# Reading the interface between a minibinder and an acyl-CoA thioester hydrolase

The target is an acyl-CoA thioester hydrolase from Bacillota, a type of enzyme that cleaves acyl groups from coenzyme A.

Target sequence: MNIKPYSRKAHYYETDQMGIIHHANYIHWLEEARVDFMEQIGFGYDRAVSSGIDFALLGVSCEYKSMVRFNDIVEIRVSFASLTPVQMTVRYQITDVESGKLRAVGESRHCYFDSNKKRLVSLKKVLPELYDLFASFSPEEGAKE

The binder is a 63-residue miniprotein with three helices.

Starting sequence: DRIIREVTEIVVRIKELEEEVEDGSEKAKVLLAEARRELEGKRPYLKKGETYPTVVAAYFESQ

The predicted pose of the binder on its target:
């Protein structure tokens, strides 16, 4: 399956008075990229709702490498740093489309939560096809159960 | 604040170890017992009536 990186334009309302993107917006961008990734692999809004499985956020971080300014176009590449039946670490790389310069790197950690039963679940057990699909995008850990 | 983060990490680790035990790991059985003892050691430091993250709250409701 071929996944296109998420691209978006840095908007004026996301900047401070000096035209530099406020750091909080990077966290929103990570979420946008993760949602876009999920839609591309066929696990969009409708399927997520029907599954009852929430990817509960355990933590998120972003390391800023260079400034993003109004009207810059960024590309966000999503990958898995680790994947287990119980939790995952998603990695994000934000680059400037025009120059290729690295703007930020991010990570988010998630566990799999059944919102109906209100308990942690094994993704491998409850959504095995999705788990296998995630594993196929994980570098050295994709062949492991 | 710190205690909440620690408890969350232990709860997620316990679930991971439970899955490994189900898959036949004998090493995971020892680690699971240790993780459960660690979590019980944290319980007295959790304030009653305080709102906890969903993962933590769900774990204690299931006990």
């Amino acid at each position: 399956m071929n996944i296109k990186p998420y691209s978006r334009k840095a908007h004026y309302y996301e900047t401070d008075q000096m035209g530099i993107i406020h750091h909080a917006n990077y966290i929103h961008w990570l979420e946008e990229a993760r949602v876009d990734f999920m839609e591309q692999i066929g696990f969009g809004y409708d399927r997520a709702v029907s599954s009852g499985i929430d990817f509960a956020l355990l933590g998120v971080s972003c390391e800023y490498k260079s400034m993003v300014r109004f009207n810059d176009i960024v590309e966000i590449r999503v990958s898995f740093a680790s994947l287990t039946p119980v939790q995952m670490t998603v990695r994000y790389q934000i680059t400037d489309v025009e120059s290729g310069k690295l703007r930020a790197v991010g990570e988010s950690r998630h566990c799999y939560f059944d919102s109906n039963k209100k308990r942690l679940v094994s993704l491998k057990k409850v959504l095995p096809e999705l788990y296998d699909l995630f594993a196929s995008f994980s570098p050295e850990e994709g062949a492991k159960e | 604040d710190r205690i909440i983060r620690e408890v969350t990490e232990i709860v997620v680790r316990i679930k991971e170890l439970e899955e490994e035990v189900e898959d036949g790991s004998e090493k995971a059985k020892v680690l699971l017992a240790e993780a459960r003892r660690e979590l019980e050691g944290k319980r007295p430091y959790l304030k009653k009536g305080e709102t906890y993250p969903t993962v933590v709250a769900a774990y204690f409701e299931s006990q």

The site lies mostly on the target's strands. It offers nonpolar side chains such as Leu58, Phe113 and Leu120, along with polar Thr84 and Gln87. Loops supply Val86 and Val121, and a helix adds positively charged Lys125. The binder meets this surface with helices 1 and 3.

Every structure and every verdict on binding here comes from computation, and none from measurement. Each design changes the best binder so far, the incumbent, and is compared with it.

## Helices 2 and 3

Consider Pro44 to Gly. Does it raise, lower, or preserve binding to the target?

Prediction: Preserves it. Position 44 lies in helix 2, where neither residue keeps a contact with the target. Glycine allows much more backbone freedom than proline, but that seems to matter little here. The starting design remains the incumbent.

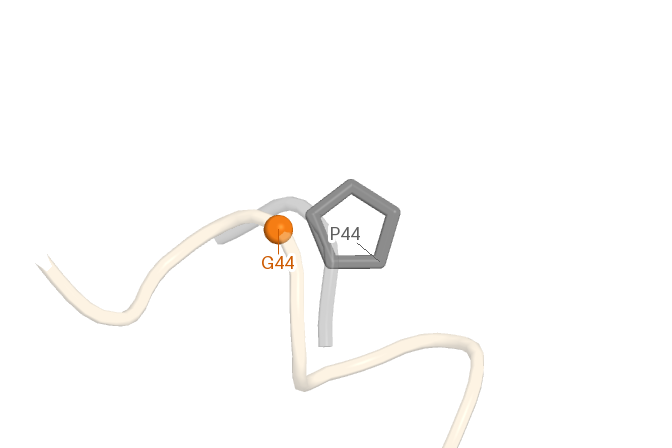
Pro44 to Gly, with the old side chain gray and the new one orange; target residues are blue in close-ups, but none is near enough to appear here. Dashes in these pictures mark polar contacts in a single prediction; the description keeps to bonds found in a majority of the models.

Is the effect of Thr54 to Ile best classified as increased, decreased, or unchanged binding?

Prediction: Unchanged. Both side chains rest against target Phe113 from helix 3. Both also branch next to the backbone, and the tie suggests that threonine's hydroxyl adds nothing special. The change is not kept.

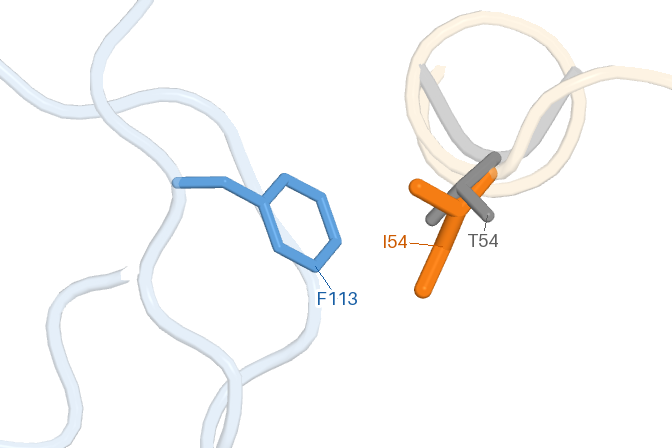
Thr54 to Ile, beside target Phe113.

## The middle of helix 1

Does the Val11 to Met design retain less affinity for the target than the incumbent?

Prediction: No, it holds far more. Methionine, like valine, only grazes target Leu120, but the binder settles into a different pose. Its Val12 gains contacts with target Cys111 and Leu120, and its Phe60 reaches target Ala56. Meanwhile, binder Thr54 and Ala58 leave target Phe113, and binder Val55 leaves target Leu120. The benefit probably comes from this reseating more than from anything methionine touches directly. Met11 is carried forward.

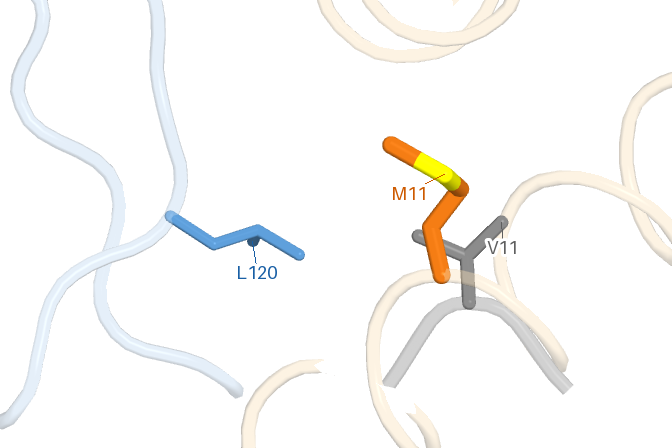
Val11 to Met, near target Leu120.

What's the binding outcome of Met11 to Leu?

Prediction: A reduction. Leucine has the same marginal contact with target Leu120, so the contacts do not explain the loss. Perhaps methionine's flexible, unbranched chain fits where a forked one of similar size does less well. Met11 stays.

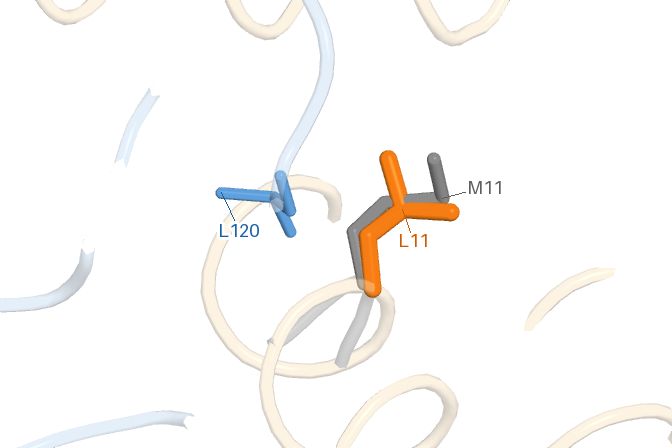
Met11 to Leu, near target Leu120.

Is Val12 to Ala predicted to strengthen or weaken binding?

Prediction: It weakens it greatly. The incumbent's Val12 nestles against target Leu58, Cys111 and Leu120. With alanine, the binder cannot be placed reliably, so there are no new contacts to read. Removing two methyl groups plausibly leaves a gap in the nonpolar center of the interface. Val12 is retained.

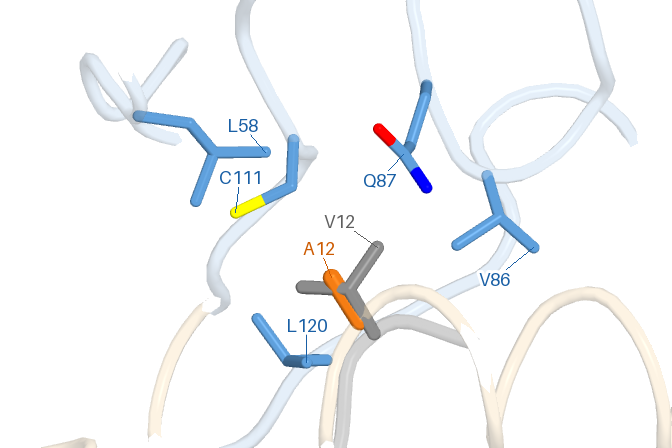
Val12 to Ala, with target Leu58, Val86, Gln87, Cys111 and Leu120.

Consider Thr8 to Phe together with Lys15 to Tyr. Does the pair raise, lower, or preserve binding?

Prediction: Lowers it sharply. In the incumbent, Thr8 just brushes target Leu58, while Lys15 lies against target Val86, Leu120 and Val121, a reminder that lysine's long hydrocarbon stem can pack against nonpolar groups. The new design yields no trustworthy pose and is set aside. The rings may crowd this face of the helix, but we cannot say which change is responsible.

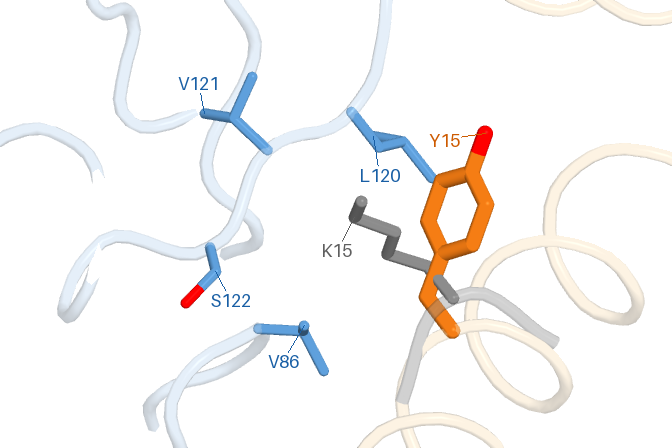
Lys15 to Tyr, with target Val86, Leu120, Val121 and Ser122.

How would you classify binding after Met11 to Phe: increased, decreased, or unchanged?

Prediction: Greatly decreased. Phenylalanine makes fuller contact with target Leu120 than methionine does, and binder Phe60 now reaches that residue too. Yet binder Lys15 loses target Val121, and binder Glu19 loses target Ser122. The rigid ring may buy its local contact by disturbing the fit farther along the helix. Methionine keeps its place.

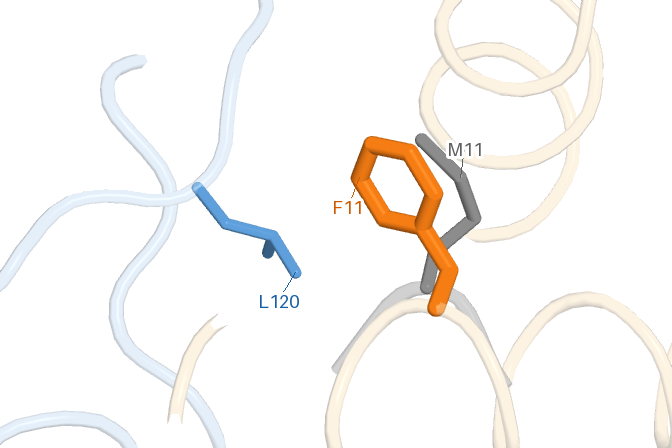
Met11 to Phe, beside target Leu120.

Does the Glu16 to Asp design retain less affinity than the incumbent?

Prediction: Yes, it retains less. Aspartate keeps the hydrogen bonds to target Thr84 and Gln87 and the contact with target Val86, but no longer packs against that threonine. A new contact between binder Val56 and target Leu120 does not make up the difference. Since the charge is the same, glutamate's extra methylene probably provides useful reach and packing. Glu16 stays.

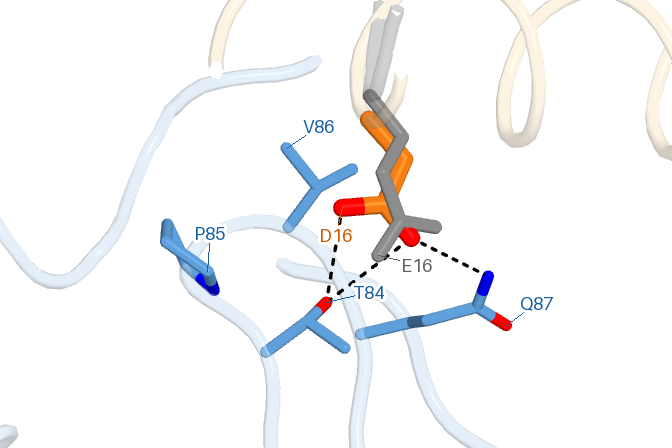
Glu16 to Asp, with target Thr84, Pro85, Val86 and Gln87.

## Helix 1 and the tip of helix 3

What's the binding outcome of Met11 to Ile combined with Glu61 to Asp?

Prediction: A large reduction. Position 11 still only skims target Leu120, while the shorter acid at 61 loses glutamate's salt bridge to target Lys118. The pose also moves. Binder Thr54, Val55 and Ala58 recover their starting contacts, as binder Val12 loses target Leu120 and binder Phe60 loses target Ala56 and Leu58. Isoleucine branches like the original valine and may favor the earlier seating, but its effect cannot be separated from that of the lost salt bridge. Neither change is kept.

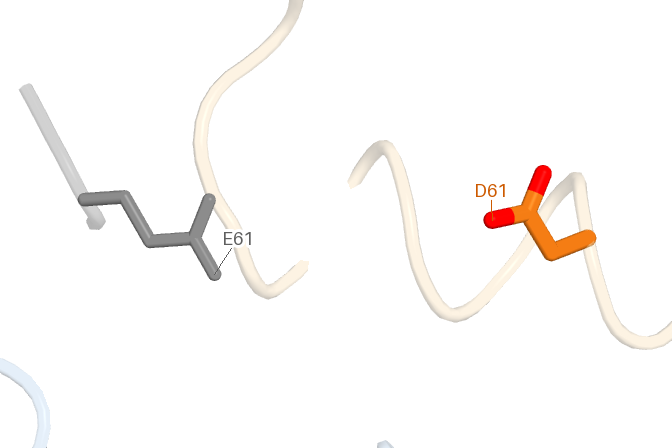
Glu61 to Asp, with the old binder laid onto the new pose and no target residue close enough to draw.

Is Phe60 to Leu predicted to strengthen or weaken binding?

Prediction: It strengthens it. From the end of helix 3, phenylalanine touches target Ala56, Leu58, Cys111 and Phe113. Leucine keeps all but Leu58, and neighboring binder Glu61 gains a contact with target Phe113. A smaller nonpolar side chain may let the helix sit more comfortably on the strands. Leu60 joins Met11 in the incumbent.

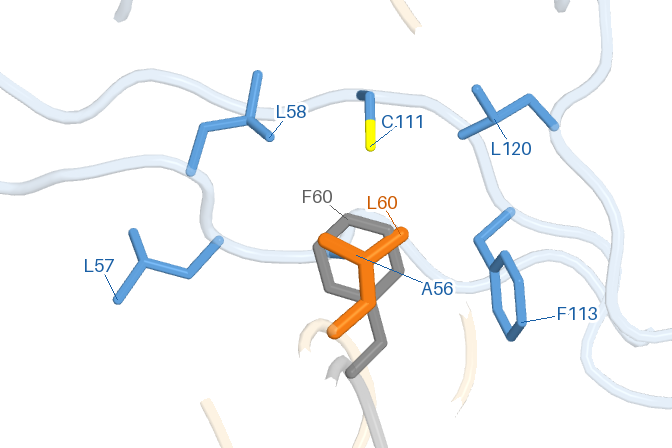
Phe60 to Leu, with target Ala56, Leu58, Cys111 and Phe113 among the residues shown.

## The ends of helix 1 and the supporting scaffold

Consider Glu19 to Trp. Does it raise, lower, or preserve binding?

Prediction: Lowers it. Binder Glu19 lies against target Ser122 and Lys125 and forms a salt bridge with the lysine. Tryptophan gives these up for contact with target Pro85. Aromatic rings often pack well against proline, but here that appears a poor exchange for the charge pair. The incumbent stands.

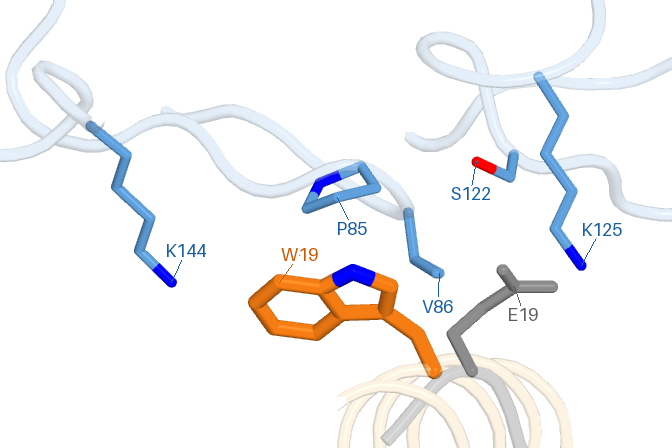
Glu19 to Trp, with target residues including Pro85, Val86, Ser122 and Lys125.

Take Ile4 to Ala together with Val30 to Ala. Is binding increased, decreased, or unchanged?

Prediction: Increased. Neither position 4 in helix 1 nor position 30 in helix 2 has a lasting target contact, before or after. Elsewhere, binder Val56 gains target Leu120, while binder Glu19 loses target Ser122 and binder Glu61 loses target Phe113. These small shifts do not clearly explain the gain. Alanine favors helices more than either residue it replaces, so the benefit may come through the binder's own fold. Both changes are carried forward, with neither credited alone.

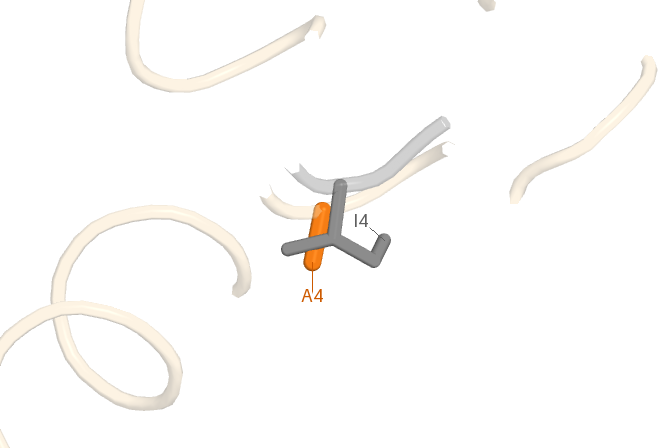
Ile4 to Ala, with no target residue near enough to draw.

Does the Glu19 to Tyr design retain less affinity than this incumbent?

Prediction: Yes, it retains less. Tyrosine touches target Pro85 and Lys125, but as a neutral residue it cannot reproduce glutamate's salt bridge. As with tryptophan, the likely lesson is that charge matters more here than added surface. Glu19 remains.

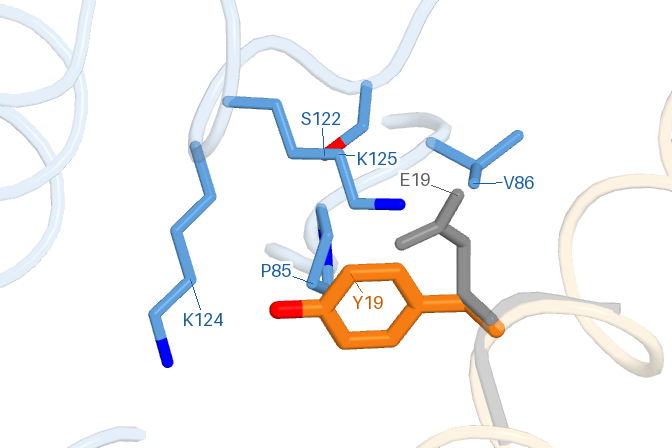
Glu19 to Tyr, with target Pro85, Val86, Ser122, Lys124 and Lys125.

## Helix 3 and the polar rim

What's the binding outcome of Glu19 to Val together with Leu60 to Phe?

Prediction: A reduction. Valine trades the salt bridge to target Lys125 for contact with target Pro85 and Val86, and phenylalanine regains target Leu58. Binder Val12, Val56 and Ala57 lose touch with target Gln87, Leu120 and Phe113, respectively. Earlier designs give reason to suspect both changes, though their shares are unknown. Both are dropped.

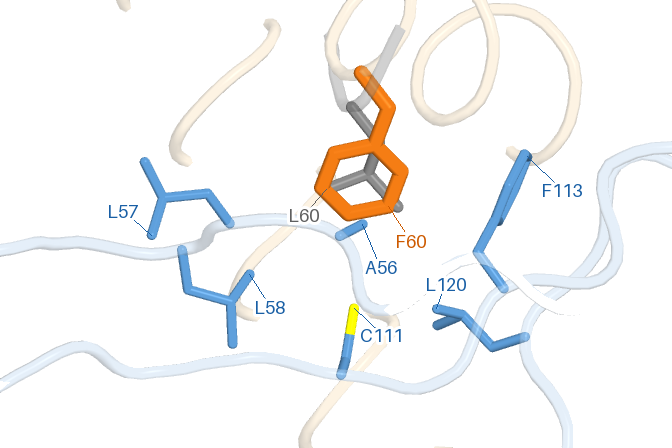
Leu60 to Phe, with target residues including Ala56, Leu58, Cys111 and Phe113.

Is Ala57 to Phe predicted to strengthen or weaken binding?

Prediction: It weakens it. Either residue contacts target Phe113 and Lys118. With the ring present, however, binder Glu61 loses both its packing and its salt bridge with that lysine, and binder Val56 leaves target Leu120, although binder Glu19 regains target Ser122. The extra bulk seems to displace its neighbors' interactions, so Ala57 stays.

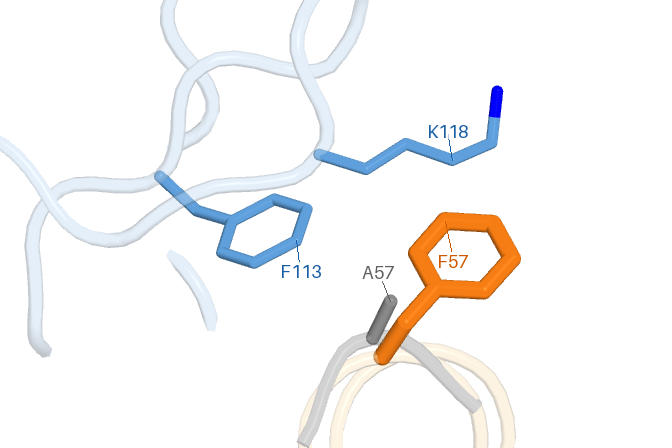
Ala57 to Phe, beside target Phe113 and Lys118.

Consider Asp1 to Ser with Lys42 to Tyr. Do they raise, lower, or preserve binding?

Prediction: They preserve it. One position opens the chain and the other sits in helix 2, and neither engages the target consistently in either form. Binder Glu19 picks up target Ser122 without evident benefit. The incumbent is unchanged.

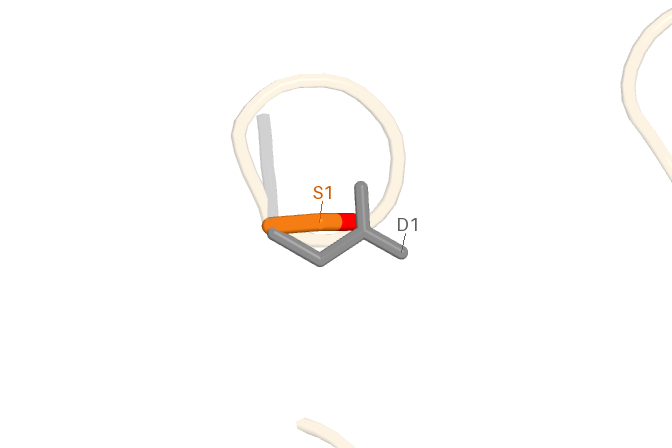
Asp1 to Ser, with no target residue within drawing range.

How would you classify binding after Glu9 to Ser plus Glu16 to Asp: increased, decreased, or unchanged?

Prediction: Decreased. Both changes are in helix 1. Serine gives up a salt bridge to target Arg109. Aspartate this time keeps glutamate's contacts with target Thr84, Val86 and Gln87, and binder Glu19 gains target Pro85. It is tempting to blame the missing bridge, but Asp16 alone is already unfavorable in an earlier design, so the cost of Ser9 remains uncertain. The pair is not adopted.

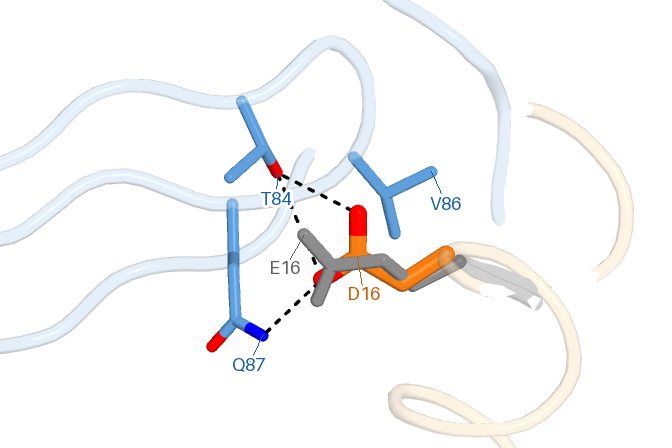
Glu16 to Asp, with target Thr84, Val86 and Gln87.

Does a design with Leu60 to Phe and Glu61 to Ile retain less affinity than the incumbent?

Prediction: Yes, it retains less. Phenylalanine again adds target Leu58, while isoleucine loses glutamate's packing and salt bridge with target Lys118 and finds no stable substitute. Binder Val56 parts from target Leu120, and binder Glu19 gains target Ser122. Both the larger ring and the missing charge may contribute, though this pair cannot establish the value of Glu61 alone. The incumbent holds.

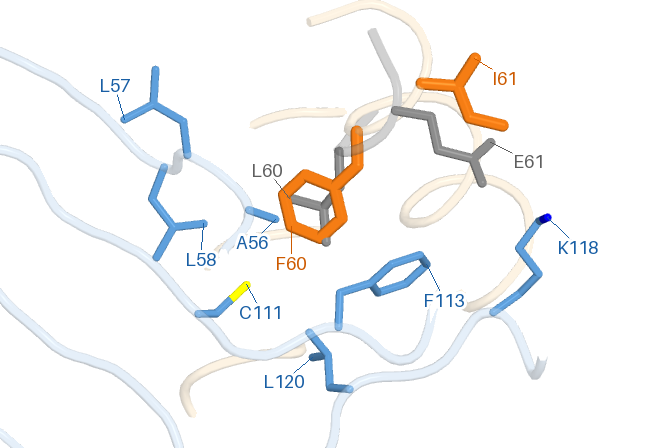
Leu60 to Phe and Glu61 to Ile, with target residues including Ala56, Leu58, Phe113, Lys118 and Leu120.

## The interface as a whole

The best design overall carries Ile4 to Ala, Val11 to Met, Val30 to Ala and Phe60 to Leu. It is predicted to bind far better than the starting design, and its interface is modelled with confidence.

Final sequence: DRIAREVTEIMVRIKELEEEVEDGSEKAKALLAEARRELEGKRPYLKKGETYPTVVAAYLESQ

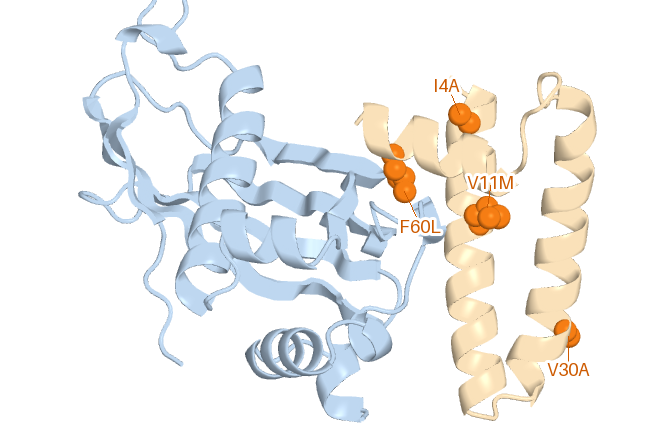
The final complex, with the target pale blue, the binder pale orange and the side chains that differ from the start as orange spheres.

What, then, does this target want from a binder? At the center, the predictions favor nonpolar side chains of modest size: Val12 against target Cys111 and Leu120, Leu60 against target Ala56, Cys111 and Phe113, and a small Ala57 beside target Phe113 and Lys118. Binder Lys15 and Val56 add packing around target Leu120.

Around that center, the predictions favor glutamates. Binder Glu16 hydrogen-bonds to target Thr84 and Gln87, and binder Glu19 pairs with target Lys125; single changes support both choices. The salt bridges from binder Glu9 to target Arg109 and from binder Glu61 to target Lys118 are probed directly only in paired changes, and the one from binder Glu22 to target Lys125 is untested.

Positions with little or no contact matter too. The predictions favor methionine at 11, apparently for the pose it permits, and the alanine pair at 4 and 30. They argue against shrinking Val12, shortening Glu16, removing the charge at 19, and placing aromatic rings at 11, 19, 57 or 60, or at 8 and 15 together. On this surface, a side chain that touches more of the target can still lower predicted binding, so judge each change by what happens across the whole interface.